# Designing a nanobody against a bacterial macro domain protein

The target, a bacterial macro domain-containing protein: MGENEIFVFGSNVNGYHGGGAARFAMNNFGAVWGNGEGLQGSSYAIPTMEGLDNMQNAVKRFYLFARAHENYKFYVTPIACGIAGYKPEEIAPMFLEIAHLDNVFLPLSFWKVLTDKMLQL

The starting nanobody: QVQLVESGGGLVQAGGSLRLSCAASGRTSRVLAIGWFRQAPGKEREFVAAIVWNRGITYYADSVKGRFTISRDNAKNTVYLQMNSLKPEDTAVYYCAALSVVRVGGKPVTTDYWGQGTQVTVSS

Structure prediction before any mutation:
């Protein structure tokens, strides 16, 4: 990843980055053990293990952060769809408003969910 | 609050080409995707192609894949449908539609806006 590019990954609230995308972020993008949310190195953690309501609130905080930092590019993994076990259909709707930010790049599996209504018109 | 104006329709011989334009105005910052649909007399409206507004991800109906190309001019709020190798079966009114994000009761949801349509007629 280039300068000002941020790897966005799912985390537990305690920041125990032991597996999946969190371990990858710690090994490659400066994620910090013990830090479960927010910018860390060249990565951004979104807590995903504490239920859907808490996750939606964390995604909203990410939205506000990304909107305030237009010089960063945020590359979002299919968060919560690995170890946490959710399907893209459950998670992608949380990203509906974020999809309009020029500096946020959602995975194709989330775009498919967000645009499926277009194919049904 | 999004207005769409189609242009570029007309009469063309089979095997020919046309380029349709869809000019978007108003609150375009909330547009998620723009697509093309078509409706022939006595038939249901069918999806043709769509493009995700700020990413360029494209979708095509099987019946037009390889013949039609959807694109966007980033400097103009305009989406194009290049239609090649046209067949009489492509004869229809072509509509552009925008899928946009609005808030209802504080929750983000999608809504659609439609142009008035442009006639494409392909003669044999």
């Amino acid at each position: 990843m280039g300068e000002n590019e941020i790897f966005v990954f799912g985390s537990n609230v305690n920041g125990y980055h032991g597996g999946g995308a969190a371990r990858f972020a710690m090994n490659n993008f400066g994620a910090v053990w013990g830090n479960g949310e927010g910018l860390q190195g060249s990565s951004y953690a979104i807590p995903t293990m504490e239920g859907l309501d808490n996750m939606q609130n964390a995604v909203k905080r990410f939205y506000l952060f990304a909107r305030a930092h237009e010089n960063y590019k945020f590359y979002v993994t299919p968060i919560a769809c690995g170890i946490a076990g959710y399907k893209p259909e459950e998670i992608a709707p949380m990203f509906l408003e974020i999809a309009h930010l020029d500096n946020v790049f959602l995975p194709l599996s989330f775009w498919k969910v967000l645009t499926d209504k277009m194919l049904q018109l | 609050q999004v207005q769409l104006v189609e242009s570029g329709g007309g009469l063309v011989q089979a095997g020919g080409s046309l380029r349709l334009s869809c000019a978007a105005s108003g609150r375009t910052s909330r547009v998620l995707a723009i697509g093309w649909f078509r409706q022939a007399p006595g038939k249901e409206r069918e999806f043709v192609a769509a493009i995700v507004w700020n990413r360029g991800i494209t979708y095509y109906a099987d019946s037009v894949k390889g013949r039609f190309t959807i694109s966007r001019d980033n400097a103009k709020n305009t989406v194009y449908l290049q239609m090649n190798s046209l067949k009489p079966e492509d004869t229809a009114v072509y509509y552009c539609a925008a899928l946009s994000v609005v808030r209802v009761g504080g929750k983000p949801v999608t809504t659609d806006y439609w142009g008035q349509g442009t006639q494409v007629t392909v003669s044999s």

The site was largely helical. It offered a hydrophobic surface around target L96, W111, L114, M118 and L119, an acidic side chain at E97, and a loop including L101 to F105. Residues are numbered sequentially along each chain, without an antibody numbering scheme.

Every structure and outcome here was computed, and none was measured. Each round altered the incumbent, the leading design at that point, and was compared with it.

## 1. Y59->I

We began in the binder's CDR2, where Y59 rested against target L119. Isoleucine came out behind in the prediction. It only grazed target T115 and L119, which suggests that the shorter, branched side chain could not cover the surface as the ring had.

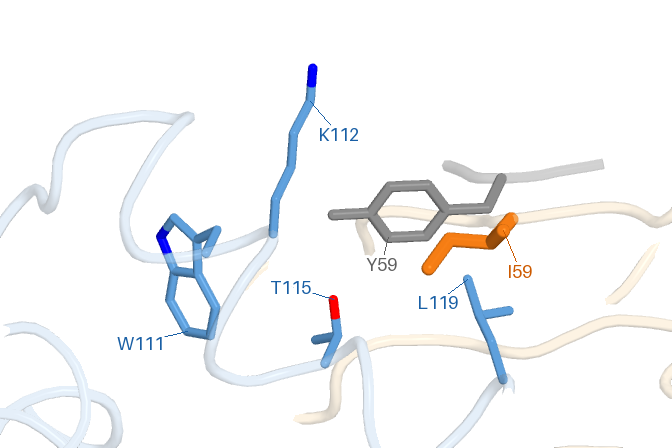
Y59->I near target W111, K112, T115 and L119, with the old side chain gray, the new one orange and target residues blue. Only one of the repeated predictions is pictured each time, with dashes for its possible hydrogen bonds; a bond that most other predictions lack is treated as absent in the text.

## 2. I34->V

Binder I34, in CDR1, made only glancing contact with target M118. Trimming it to valine left the prediction essentially unchanged, and the incumbent stayed. Valine brushed M118 too, so the missing methyl group apparently mattered little.

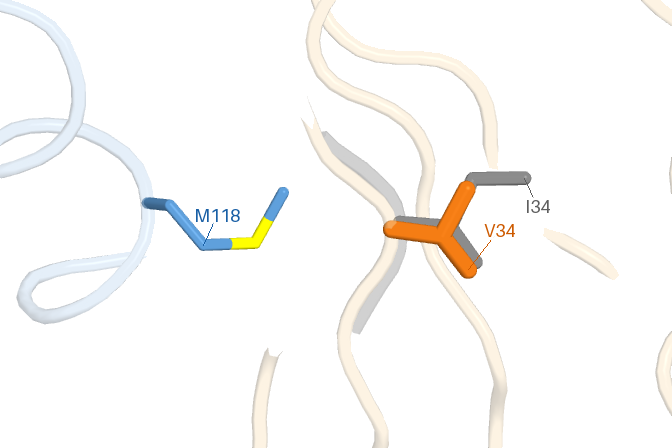
I34->V beside target M118.

## 3. A33->L

Next door, binder A33 lay at the edge of target T115 and M118. Leucine produced a predicted loss. It pressed against both residues, but the backbone hydrogen bond between binder T110 and target K117 disappeared. The added bulk may have nudged the partners out of register.

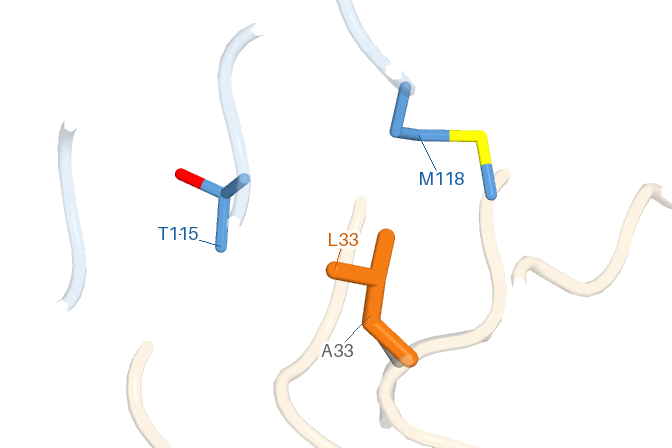
A33->L with target T115 and M118.

## 4. A97->G

At the base of CDR3, binder A97 scarcely reached target M118. Glycine was predicted to diminish binding. That faint contact persisted, but hydrogen bonds were lost from binder R55 to the target L101 backbone and from binder T110 to target K117. Perhaps the more flexible glycine loosened the support beneath the loops.

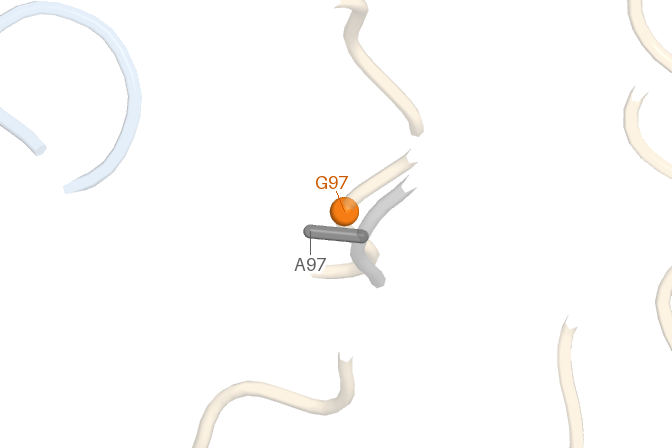
A97->G, with no target residue close enough to be drawn.

## 5. R103->V

Farther along CDR3, binder R103 formed a salt bridge with target E97. With valine, the design fell behind in the prediction. The new side chain found no lasting partner, and binder Y59 also slipped off target L119. Losing the charge pair was the likeliest cause.

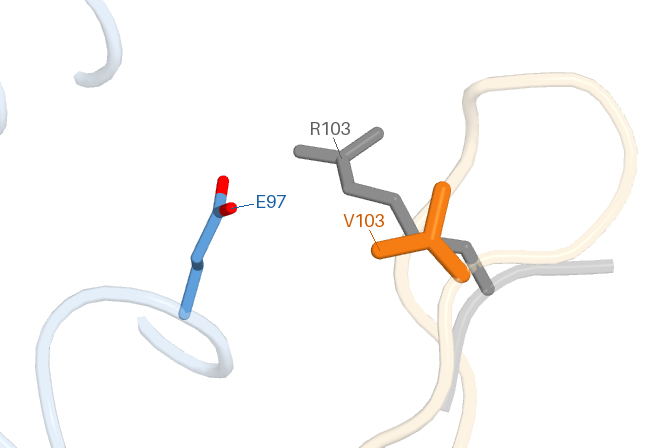
R103->V and target E97.

## 6. L32->I

Binder L32, in CDR1, skimmed target L96, A99, H100, W111 and L114. Isoleucine made no appreciable difference to the prediction and was not adopted. It settled against A99 and H100, but rearranging the same hydrophobic volume seemed to offer little.

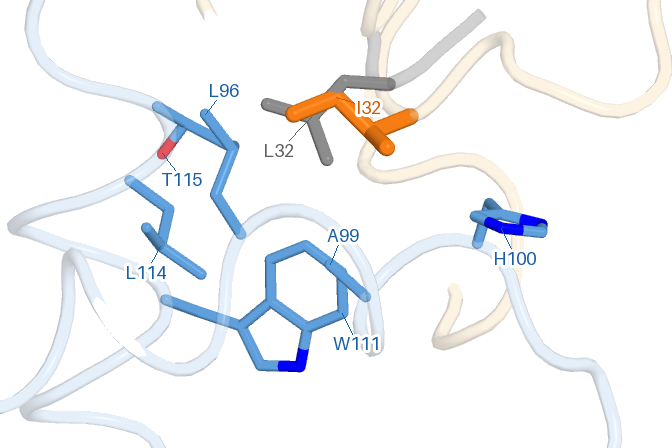
L32->I among target L96, A99, H100, W111 and L114.

## 7. L32->Y/D112->G

This round paired a substitution at the loosely seated binder L32 with one at D112, a CDR3 residue lying against target L121. Together they brought a predicted gain, and this design became the incumbent.

Y32 nestled against target L96 and L114 and hydrogen-bonded to the L114 backbone, while G112 kept only a trace of contact with L121. Elsewhere, binder A50 met target M118, and binder Y59 shifted from L119 to K112 and T115. Binder F37 let go of target L121, as did binder T110 of target L96.

Tyrosine plausibly filled the hydrophobic patch while anchoring its hydroxyl, and removing an aspartate beside a leucine may also have helped. Neither substitution was tested alone, so the credit stayed with the pair.

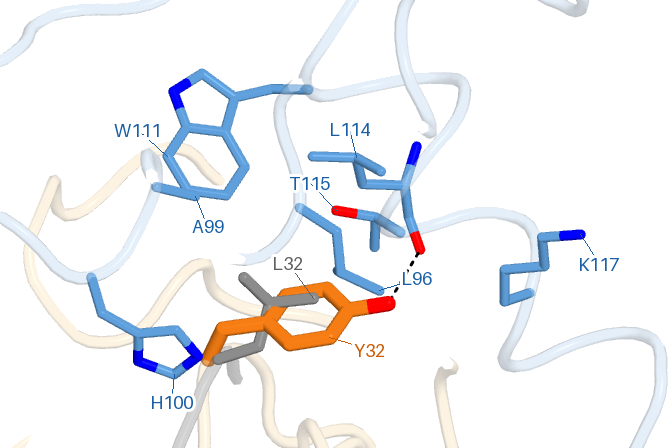
L32->Y with target L96, A99, H100, W111 and L114.

## 8. R55->F

In CDR2, binder R55 hydrogen-bonded to the backbone of target L101 and V104 and leaned on F105 and W111. Phenylalanine was predicted to boost binding and was carried forward into a new incumbent.

The ring gave up those hydrogen bonds but lay against target D102, F105 and W111. Binder N54 now touched D102 and bonded to the H100 backbone, and binder R30 also gained a hydrogen bond to H100. An aromatic ring probably suited this aromatic corner better than a flexible, charged chain, and may have let its neighbours draw closer.

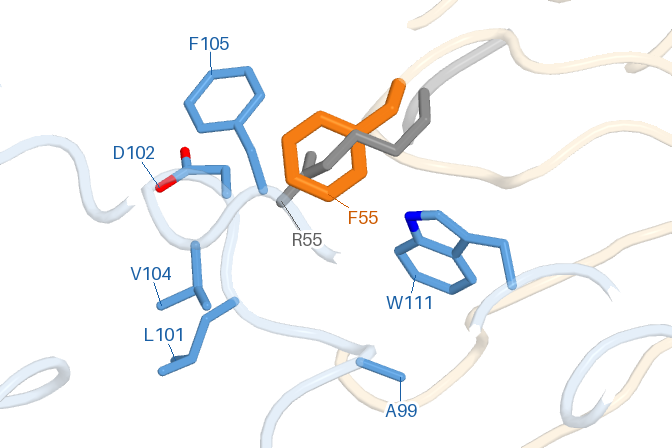
R55->F beside target L101, D102, V104, F105 and W111.

## 9. A33->R

We returned to binder A33, still just brushing target M118. Arginine caused a large predicted loss. The complex could not be modelled reliably, leaving no contacts to interpret. A long, charged side chain may simply have had no room there.

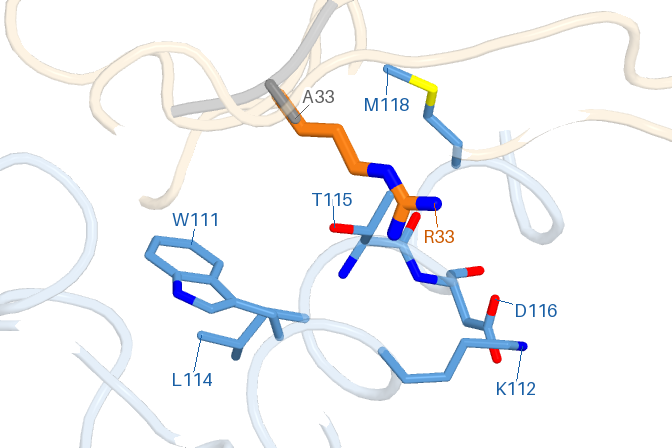
A33->R, laid onto the incumbent's pose, near target W111, L114, T115, D116 and M118.

## 10. Y59->L

By now, binder Y59 sat against target K112 and T115 and hydrogen-bonded to the K112 backbone. Leucine came out far behind in the prediction. It touched target W111 and T115 but could not supply the hydrogen bond. The salt bridge from binder R30 to target E97 also vanished, along with the contact between binder I57 and target L108. As with isoleucine, an aliphatic side chain seemed a poor stand-in for tyrosine's reach and polar tip.

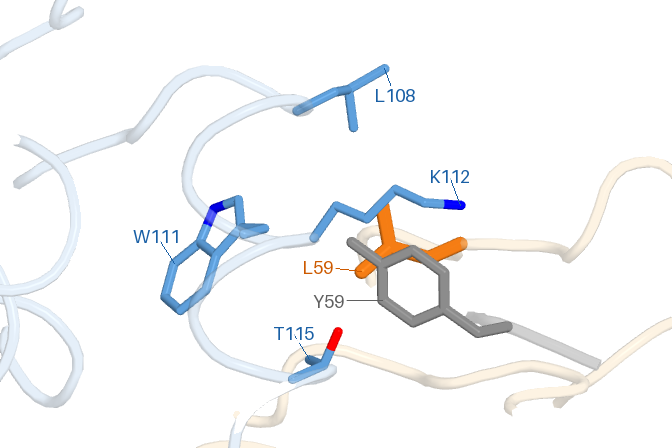
Y59->L with target L108, W111, K112 and T115.

## 11. Y32->L/F55->H

Binder Y32 covered target L96, A99 and L114 and bonded to the L114 backbone, while binder F55 rested on D102, F105 and W111. Replacing both was predicted to diminish binding sharply.

L32 retained only A99. H55 stayed against F105 and W111 and bonded to the V104 backbone. Binder T110 regained target L96, but binder N54 lost D102, and Y59 lost both T115 and its bond to K112. Smaller side chains probably filled these sites less well, although the blame could not be divided.

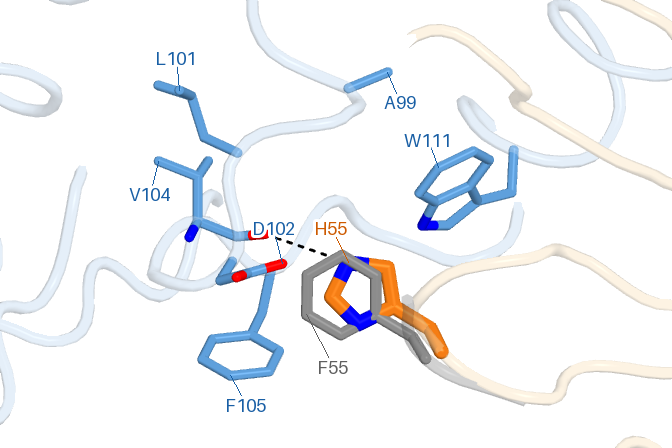
F55->H near target D102, V104, F105 and W111.

## 12. A33->G/G112->P

Binder A33 and G112 had only marginal contact with target M118 and L121, respectively. The double substitution gave a steep predicted loss, with no trustworthy binding arrangement. Glycine frees a backbone and proline constrains it, so either might have distorted its loop.

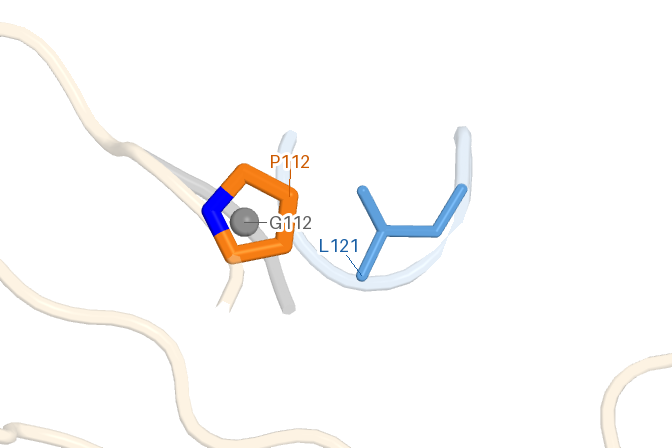
G112->P beside target L121.

## 13. I34->M

Binder I34 still sat at the fringe of target M118. With methionine the prediction held about level, and the incumbent remained. The contact was just as faint, so this position appeared tolerant of similar hydrophobic residues.

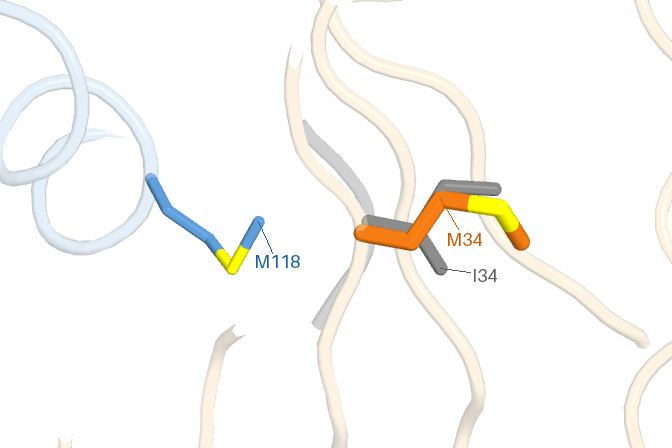
I34->M next to target M118.

## 14. S29->G/L99->H

In CDR1, binder S29 lightly touched target H100. In CDR3, binder L99 was tucked against target T115, K117, M118 and L121. The substituted pair finished far behind in the prediction, and its placement on the target was uncertain. A polar histidine might have disrupted that largely nonpolar cluster, but a looser CDR1 could also have contributed.

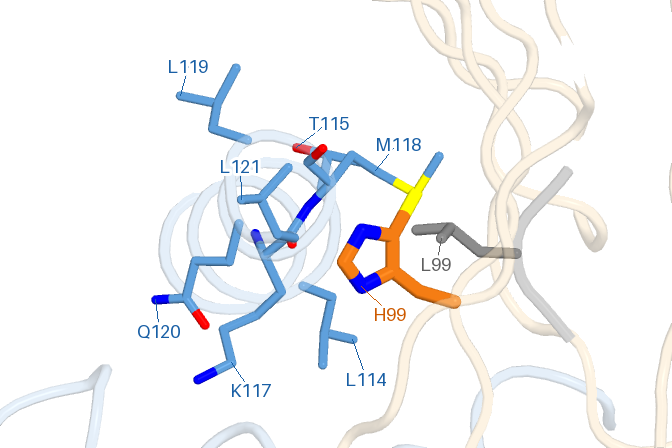
L99->H among target T115, K117, M118 and L121.

## 15. A33->L

Leucine was tried again at binder A33, which in this incumbent grazed only target M118. The predicted loss was large this time. L33 again pushed against target T115 and M118, while binder Y59 lost its hold on K112 and binder L99 parted from T115. Extra contact here apparently came at the expense of more useful contacts nearby.

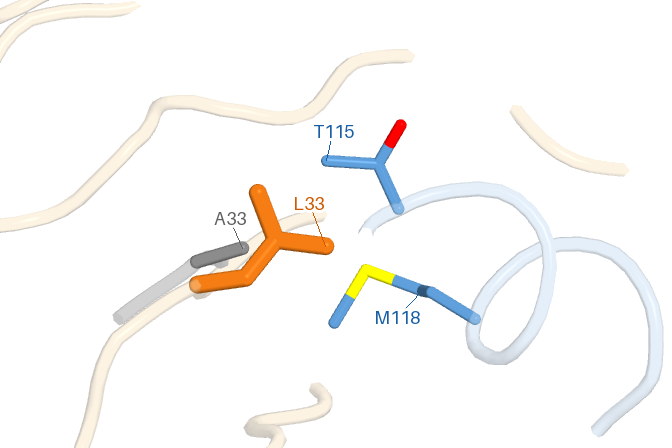
A33->L alongside target T115 and M118.

## What this target wants from a binder

The best design overall came from round 8 and carried L32->Y/R55->F/D112->G. It came out far ahead of the start in the prediction, with a confidently modelled interface.

Its sequence: QVQLVESGGGLVQAGGSLRLSCAASGRTSRVYAIGWFRQAPGKEREFVAAIVWNFGITYYADSVKGRFTISRDNAKNTVYLQMNSLKPEDTAVYYCAALSVVRVGGKPVTTGYWGQGTQVTVSS

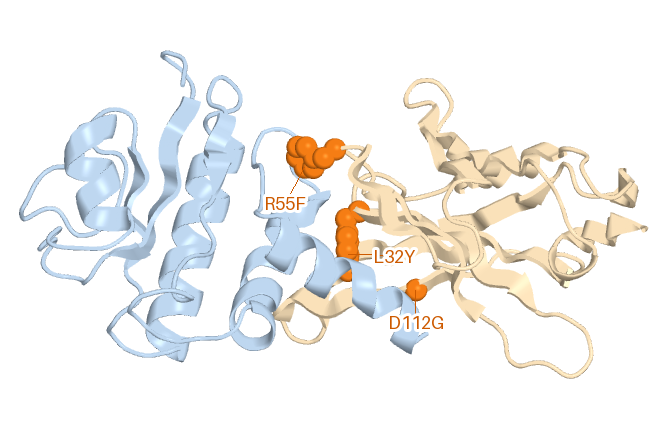
The final complex, with the target pale blue, the binder pale orange and side chains that differ from the start as orange spheres.

The predictions favor aromatic side chains at the main anchors: binder F55 against target F105 and W111, and Y59 reaching the K112 backbone. They also favor Y32 over target L96 and L114, though its gain was seen only together with G112. Opposite target E97 they favor positive charge, supplied by binder R103 and R30.

Hydrophobic contacts completed the modelled interface, though these were not tested individually. Binder V52 and I57 met target W111, binder F37, A50 and L99 surrounded M118, and framework F47 and W114 covered L119 and L121.

The predictions favor keeping alanine at binder positions 33 and 97, while position 34 accepted isoleucine, valine or methionine. They argue against bulk at 33, aliphatic replacements at 59 and giving up the salt bridge at 103. Proline at 112 and histidine at 55 or 99 deserve caution, but each appeared only in a double substitution.